The target was a DUF2489 domain-containing protein, with this sequence: MNEEKRNSYLRKLVANARAIISYQVGLPVGCVKMNRLLYWLENEGEKLDFPVFGEYLETVREIPTGSERLECSRAALRRYDERLVPINIEYRERIIDACFEMVERFAAGEPD

The starting design was a 91-residue minibinder: ELTPEEEFELLQVSFENILDDIRKTIKKLKKLLKNKKDSLPPEEIKELKELVVQLMKQMQEETNKFMEEFGEEDDEDEDEDEEEEEEEEEE

Predicted structure:
């Protein structure tokens, strides 16, 4: 595979993991980016087993989380945000644990 | 549709969960720093320390948001300390 691309994606994956860990990006945006990076890594021949990001995204699939929120009324946004609270509570610890594993495996350690 | 009381309860649960999650994450970061200090590159040590700082700041921001919306306590016993107050409690 293209090792330069793979290493670039791994660095971005670690940076995104740190952003999620430190609350610099919300879970929907962070998980979209993470799922994209995992897909690109798989295309370069490195399949990583971190299903939680896709599971989260499927669970929130019908909830506006990006620029489409600008088209929603305040009442609608409040209802969407209320639906997100329990989902985020359910998933956040698993997402954070996955992010820590990524940082530990790819930022300082050598890949196996 | 939620009543105002149900909405407040949901926001309170969310706030408490976020604070608990931040505290757990800080403990994990501090443990990593303590256990891996000699085996991690200096750049990674710096990144981990910055994450702790960002999380402490985020905890303050989350508290401010909750208090602004629903926290109406006259809290006079709260000190402004920058120390590591997140040590474990006595058993």
């Amino acid at each position: 595979m293209n090792e330069e691309k793979r290493n670039s994606y791994l660095r971005k994956l670690v940076a995104n993991a740190r952003a999620i860990i430190s609350y610099q990006v919300g879970l929907p945006v962070g998980c979209v980016k993470m799922n994209r990076l995992l897909y690109w890594l798989e295309n370069e021949g490195e399949k990583l087993d971190f299903p939680v990001f896709g599971e989260y995204l499927e669970t929130v699939r019908e909830i506006p989380t990006g620029s489409e929120r600008l088209e929603c009324s305040r009442a609608a946004l409040r209802r969407y945000d209320e639906r997100l609270v329990p989902i985020n509570i359910e998933y956040r610890e698993r997402i954070i644990d996955a992010c820590f594993e990524m940082v530990e495996r790819f930022a300082a350690g050598e890949p196996d | 549709e939620l009543t105002p009381e149900e909405e407040f309860e949901l926001l309170q649960v969310s706030f408490e969960n976020i604070l608990d999650d931040i505290r757990k994450t800080i403990k994990k970061l501090k443990k990593l720093l303590k256990n891996k200090k000699d085996s991690l590159p200096p750049e990674e040590i710096k990144e981990l320390k910055e994450l702790v700082v960002q999380l402490m700041k985020q905890m303050q921001e989350e508290t401010n948001k909750f208090m602004e919306e629903f926290g109406e306590e006259d809290d006079e016993d709260e000190d402004e300390d920058e120390e590591e107050e997140e040590e474990e409690e006595e058993e």

The site was mostly helical. It offered nonpolar surface at target Val85, Ile89 and Phe100 and at the loop residue Tyr23, among charged target residues such as Arg18, Glu82, Arg92 and Asp97. The binder's first helix ran from target Glu82 to Phe100, while its second lay against target Arg18, Ser22 and Tyr23.

All structures and binding outcomes described here came from computation, and none was measured. Each candidate was made by editing the best binder so far, called the baseline, and was compared with it.

## Candidate 1

The paired edits p.Val13Met and p.Gln58Trp were strongly disfavored by the calculation. In the baseline, binder Val13 on the first helix had grazed target Ile89, and binder Gln58 on the second had rested against target Tyr23. The candidate could not be placed reliably on the target. Tryptophan may have crowded the tyrosine, but the effects of the edits could not be separated.

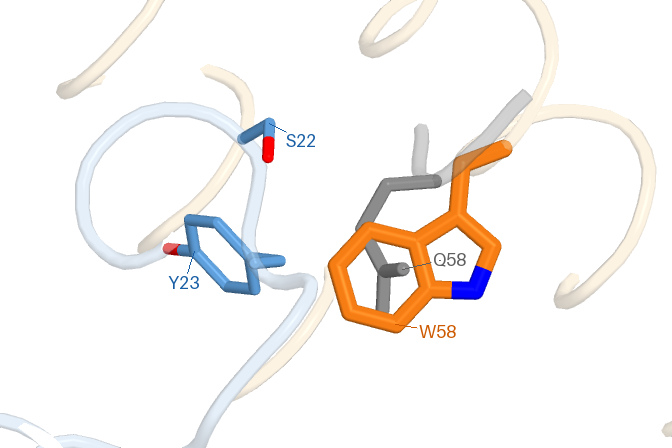
The edit p.Gln58Trp beside target Ser22 and Tyr23, with the old side chain in gray, the new one in orange and target residues in blue. Each close-up shows one of several predicted models, with close polar atoms joined by dashes; the text goes by what most predictions agree on, which may be fewer bonds.

## Candidate 2

With p.Leu10Tyr and p.Glu47Asp, the design was predicted to bind far worse. Binder Leu10, on the first helix, had lain against target Glu82 and Val85, and binder Glu47, on the second, against target Arg18. No dependable pose emerged, so either the bulkier ring or the shorter acid might have spoiled the fit.

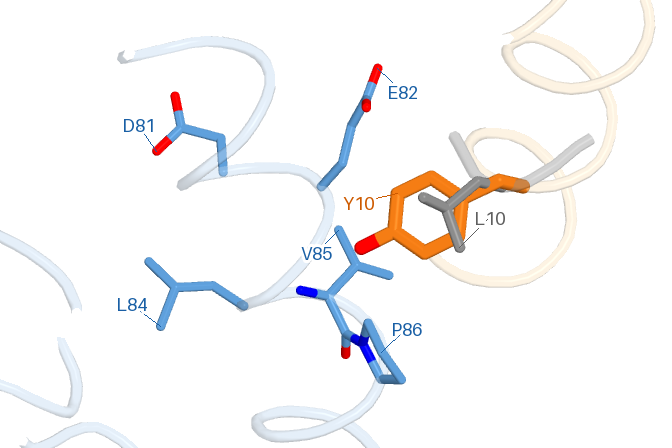
The edit p.Leu10Tyr, overlaid on the baseline pose, near target Glu82, Val85 and Pro86.

## Candidate 3

The single edit p.Glu7Arg was strongly favored by the calculation. Binder Glu7, early in the first helix, had held its negative charge close to target Glu82. Arginine instead lay against that glutamate, although it also approached the positive target Arg78. Replacing repulsion between acids with a complementary charge probably outweighed that cost. Elsewhere, binder Asp21 settled against target Tyr23, and binder Glu44 against target Ala107. This candidate became the baseline.

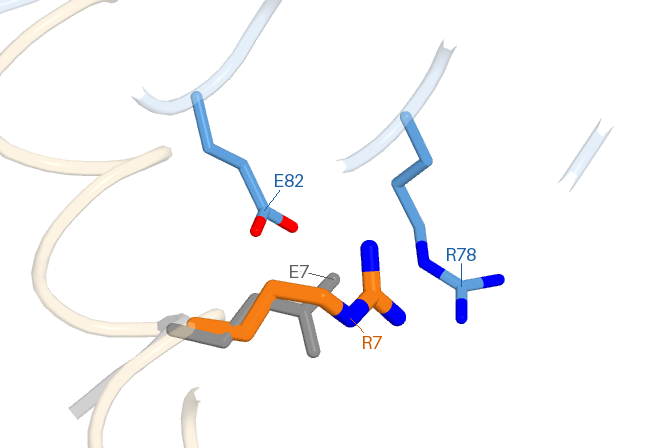
The edit p.Glu7Arg with target Arg78 and Glu82.

## Candidate 4

Combining p.Leu10Gly with p.Asp21Phe made predicted binding much worse. Binder Leu10 had covered target Glu82 and Val85, while binder Asp21, midway along the first helix, had hydrogen-bonded to target Tyr23 and touched target Arg92. The new pose was uncertain. Glycine removes a side chain and tends to destabilize helices, and phenylalanine adds considerable bulk, so both were plausible causes.

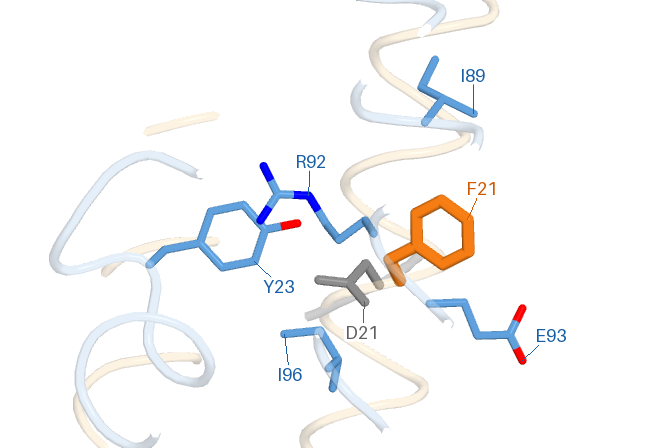
The edit p.Asp21Phe among target Tyr23, Ile89, Arg92, Glu93 and Ile96.

## Candidate 5

After p.Ile18Asn, predicted binding was about the same. Asparagine preserved this first-helix position's contact with target Tyr23, although binder Asp21 lost its hydrogen bond and packing with that ring. Apparently neither the bond nor a nonpolar side chain at position 18 was essential. The baseline kept isoleucine.

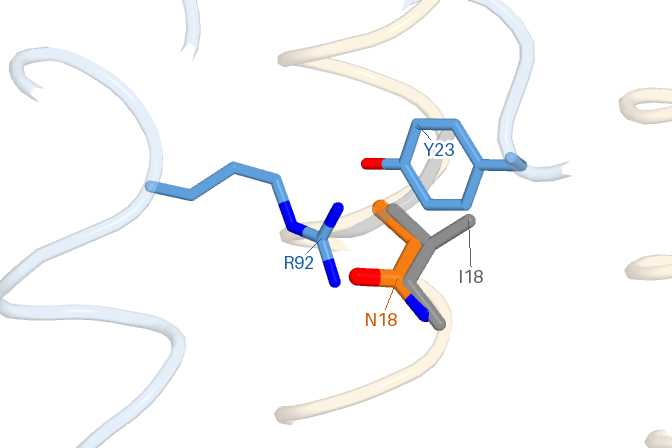
The edit p.Ile18Asn beside target Tyr23 and Arg92.

## Candidate 6

The candidate carrying p.Val13Lys and p.Gln54Leu was predicted to bind better. Binder Lys13 lay against target Ile89, which valine had scarcely reached; lysine's long hydrocarbon stem can serve as a packing surface. On the second helix, binder Leu54 gave up glutamine's hydrogen bond to target Ser22 but contacted both that serine and target Gln24.

Binder Asn17 also gained a hydrogen bond to target Arg92, while binder Lys28 lost its salt bridge to target Asp97. Broader packing may have produced the gain, but neither edit could be credited alone. Both joined Arg7 in the baseline.

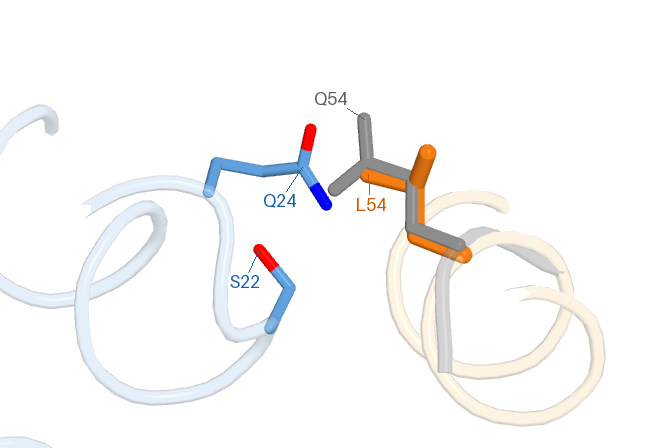
The edit p.Gln54Leu with target Ser22 and Gln24.

## Candidate 7

Together, p.Lys28Arg and p.Leu40Trp were heavily disfavored by the calculation. Binder Lys28, on the first helix, had leaned on target Phe100, whereas binder Leu40, in a loop, had made no lasting contact. The pose shifted, neither new side chain steadily engaged the target, and binder Asn17 lost its hydrogen bond to target Arg92. The displacement probably mattered, but the contacts did not reveal its cause.

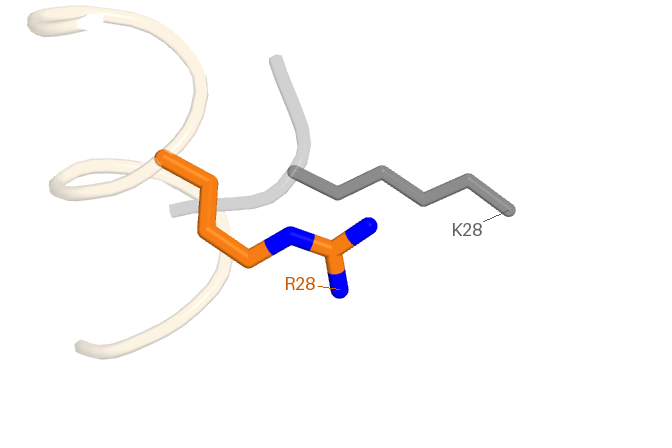
The edit p.Lys28Arg, with the old binder overlaid on the new pose and no target residue near enough to draw.

## Candidate 8

The edit p.Asp21Trp gave a design predicted to bind worse. Tryptophan kept aspartate's contact with target Arg92 and reached target Glu93 and Ile96, but abandoned target Tyr23. Because candidate 5 had lost the hydrogen bond to that tyrosine without penalty, a poor fit of the large ring among charged neighbors seemed a likelier explanation than the missing bond alone.

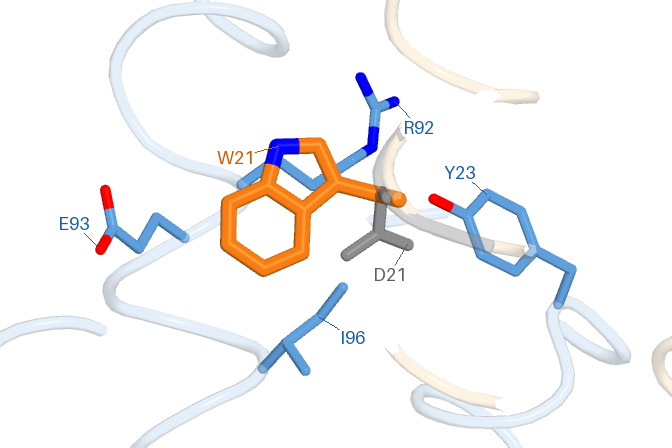
The edit p.Asp21Trp among target Tyr23, Arg92, Glu93 and Ile96.

## Candidate 9

The calculation was essentially indifferent to p.Glu47Ala. Binder Glu47 had rested against target Arg18, which alanine only brushed. Despite the opposite charges, the original contact appeared to contribute little. The edit was not retained.

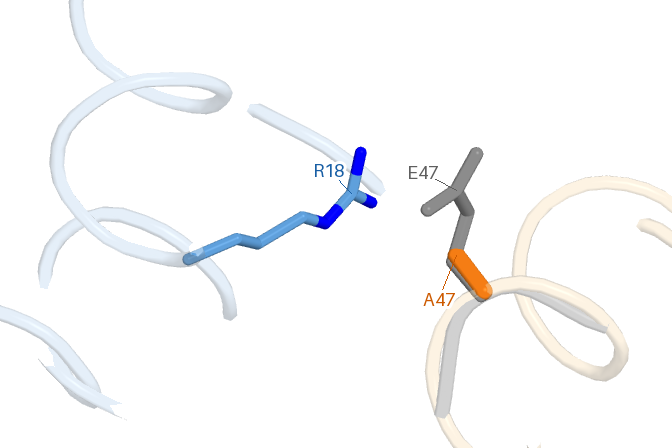
The edit p.Glu47Ala near target Arg18.

## Candidate 10

With p.Leu55Ala, the binder was predicted to bind far worse. Its Leu55 had extended from the second helix onto target Ser22 and Tyr23, whereas alanine hardly reached the serine. Binder Ile18 and Asp21 also lost their packing against target Tyr23. New hydrogen bonds to that residue from binder Asp21 and Thr25, the former involving backbone, did not compensate, nor did contact between binder Thr25 and target Ile21. Leucine probably supported a whole cluster of side chains around the tyrosine.

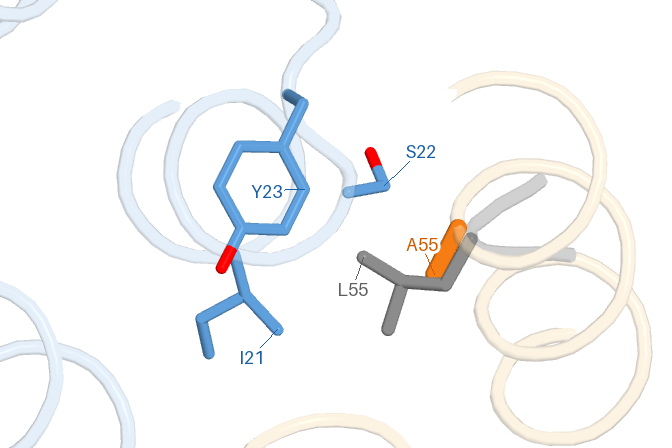
The edit p.Leu55Ala beside target Ile21, Ser22 and Tyr23.

## Candidate 11

On its own, p.Leu40Trp left predicted binding about level. Unlike leucine, the loop tryptophan reached target Val103, Glu104, Ala107 and Ala108. Binder Lys28 regained its salt bridge to target Asp97, and binder Leu32 met target Glu104. A wider interface thus brought no evident benefit, and the baseline stood.

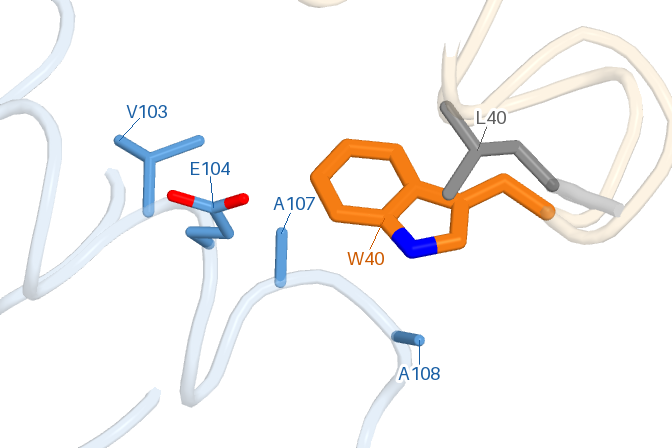
The edit p.Leu40Trp with target Val103, Glu104, Ala107 and Ala108.

## Candidate 12

The edit p.Ser14Asp was neither favored nor disfavored by the calculation. Both side chains touched target Val85 from the binder's first helix, suggesting that this position could accommodate a small residue with or without a charge. Serine stayed.

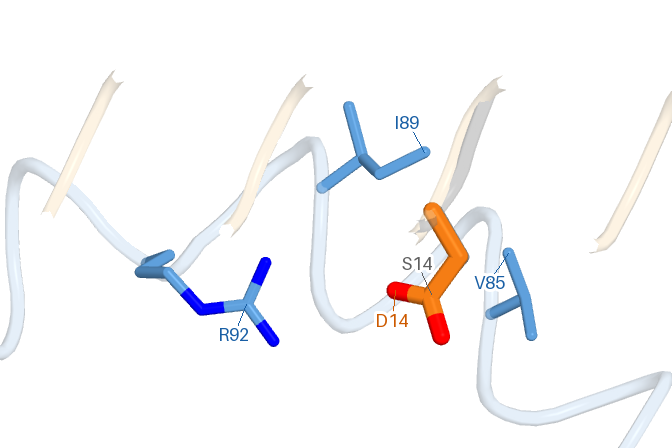
The edit p.Ser14Asp near target Val85, Ile89 and Arg92.

## Candidate 13

A candidate with p.Asp21Gln and p.Leu40Trp was predicted to bind about as well as the baseline. The contacts gained in candidate 11 reappeared. Binder Gln21 touched target Arg92 and Glu93 but no longer target Tyr23, and binder Asn17 lost its hydrogen bond to target Arg92. Both the tyrosine and arginine hydrogen bonds seemed dispensable here, although the tryptophan could have masked a cost. Neither edit was kept.

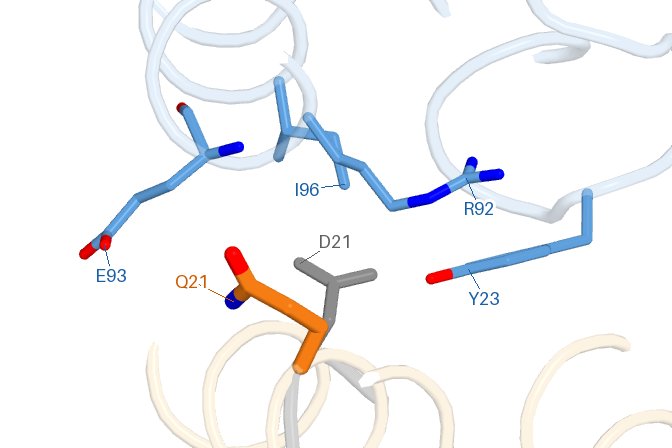
The edit p.Asp21Gln among target Tyr23, Arg92, Glu93 and Ile96.

## Candidate 14

Predicted binding scarcely changed with p.Thr25Asn. On the first helix, asparagine maintained threonine's contact with target Phe100, and it also touched target Ile21 and hydrogen-bonded to its backbone. Gains elsewhere included the salt bridge from binder Lys28 to target Asp97. The cost of stripping water from polar groups may have offset these additions. The baseline was unchanged.

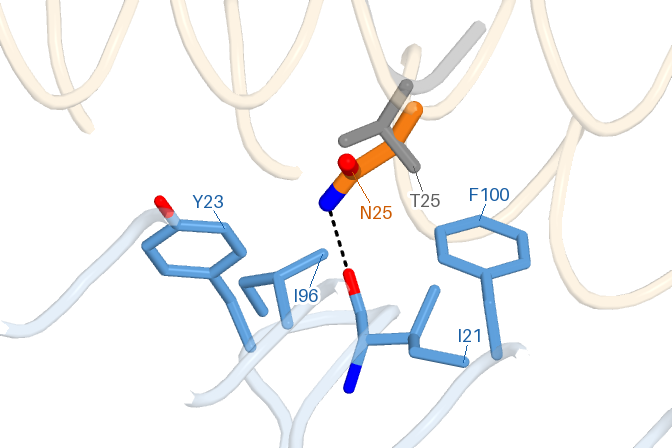
The edit p.Thr25Asn with target Ile21, Tyr23, Ile96 and Phe100.

## Candidate 15

The calculation strongly disfavored p.Lys28Val. Binder Lys28 had lain against target Phe100, and with valine no trustworthy pose was found. A short, beta-branched side chain may have failed to cover the ring or weakened the helix. Loss of the salt bridge to target Asp97 was an unlikely cause, since the baseline already lacked it.

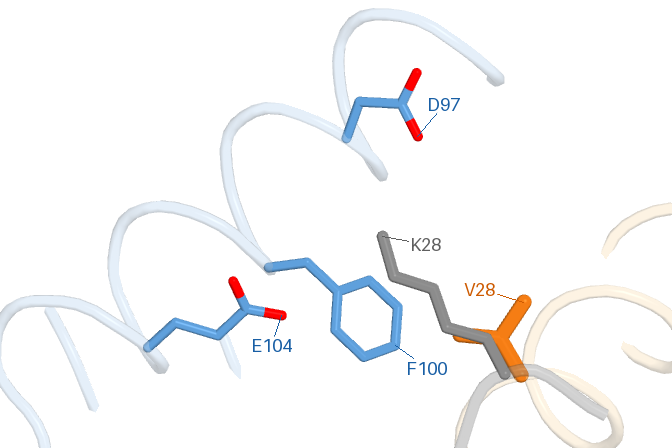
The edit p.Lys28Val, overlaid on the baseline pose, near target Asp97, Phe100 and Glu104.

## Candidate 16

The edit p.Asp77Leu made no appreciable difference to predicted binding. This loop position in the binder's acidic tail had no persistent target contact with either side chain, which probably explained its tolerance. Aspartate was retained.

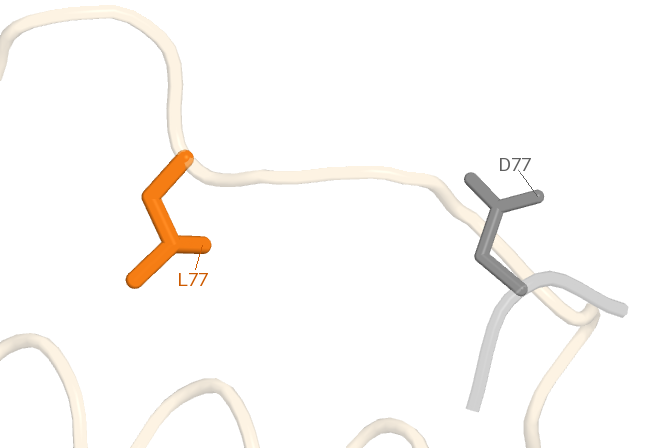
The edit p.Asp77Leu, with the old binder overlaid on the new pose and no target residue near enough to draw.

## Candidate 17

With p.Lys28Arg alone, the design was predicted to bind about equally well. Arginine kept the contact with target Phe100 and formed a salt bridge to target Asp97. Binder Asp21 gained a salt bridge to target Arg92 as binder Asn17 lost its hydrogen bond there, and binder Pro41 met target Ala108. The edit was not adopted. Each edit of candidate 7 had now been tolerated separately, so that large penalty appeared to belong to their combination.

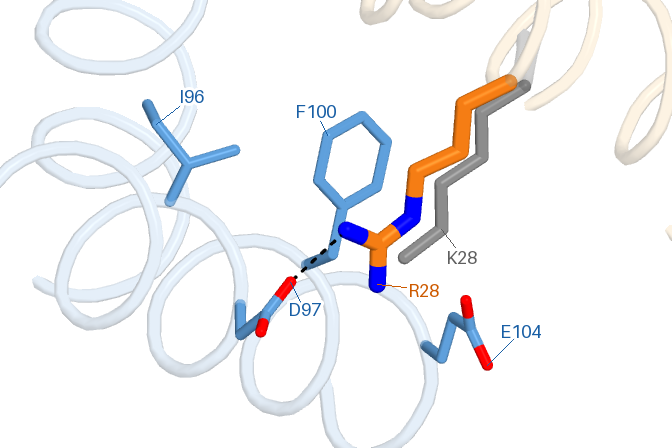
The edit p.Lys28Arg among target Ile96, Asp97, Phe100 and Glu104.

## Candidate 18

Pairing p.Leu2His with p.Leu55Asn made predicted binding far worse. Binder Leu2, in the opening loop, had only skimmed target Glu82, while binder Leu55 had covered target Ser22 and Tyr23. Neither replacement held a contact, the pose moved, and binder Asp21 lost its hydrogen bond to target Tyr23. Candidate 10 made position 55 the likelier cause, although this pair could not establish that.

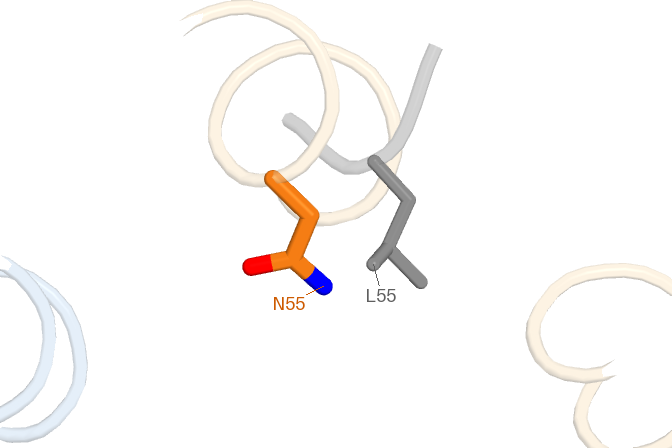
The edit p.Leu55Asn, with the old binder overlaid on the new pose and no target residue near enough to draw.

## Candidate 19

The edits p.Leu10His and p.Glu44Phe were sharply disfavored by the calculation. Binder Leu10 had sat against target Glu82 and Val85, and binder Glu44, on the second helix, had lightly touched target Arg18, Val103 and Ala107. The candidate had no reliable placement. Every candidate replacing Leu10 had behaved this way, suggesting that its nonpolar fit mattered, but each had also carried another edit.

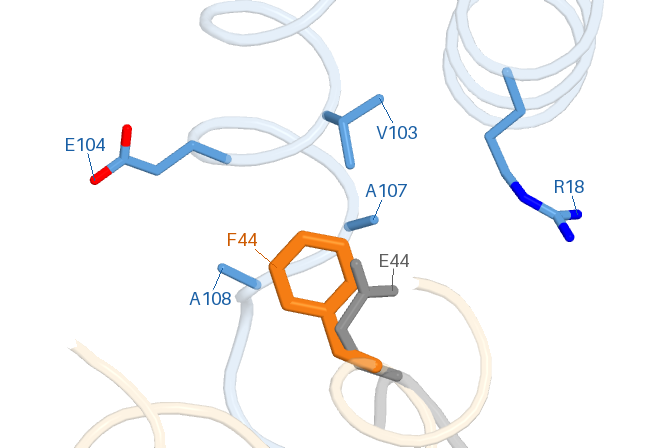
The edit p.Glu44Phe near target Arg18, Val103, Glu104, Ala107 and Ala108.

## What the predictions favored

The best design was candidate 6, which carried p.Glu7Arg, p.Val13Lys and p.Gln54Leu. Its interface was confidently modelled, and it was predicted to bind far better than the starting design.

Its sequence was: ELTPEERFELLQKSFENILDDIRKTIKKLKKLLKNKKDSLPPEEIKELKELVVLLMKQMQEETNKFMEEFGEEDDEDEDEDEEEEEEEEEE

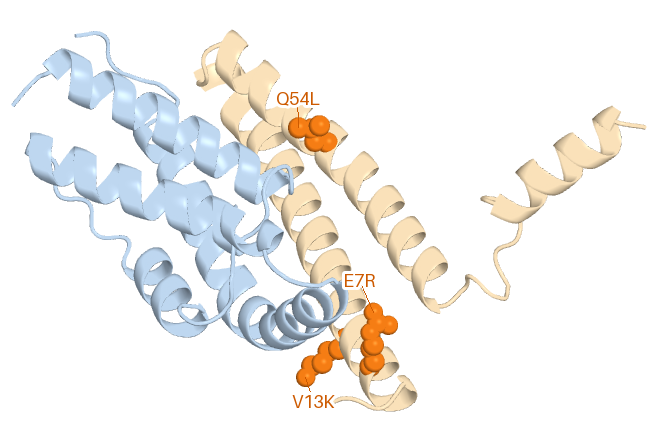
The final complex, with the target in pale blue, the binder in pale orange and side chains that differ from the start as orange spheres.

Along the binder's first helix, the predictions favored arginine over glutamate at position 7, which formed a salt bridge with target Glu82 in the final model. They also favored a long, basic side chain at position 28 against target Phe100, and probably leucine at position 10 against target Val85. On the second helix, they favored keeping Leu55 against target Ser22 and Tyr23. Binder Lys13 and Leu54 were favored as a pair, extending the packing to target Ile89 and Gln24.

Binder positions 14, 18, 25, 47 and 77 tolerated the single edits tried, and position 21 seemed best suited to a modest polar side chain. The predictions argued against shortening binder Leu55 or Lys28, placing a large aromatic ring at position 21, and combining Arg28 with Trp40. Extra hydrogen bonds and peripheral contacts did not by themselves improve predicted binding, which appeared to depend more on complementing target Glu82 and preserving the packing around target Tyr23 and Phe100.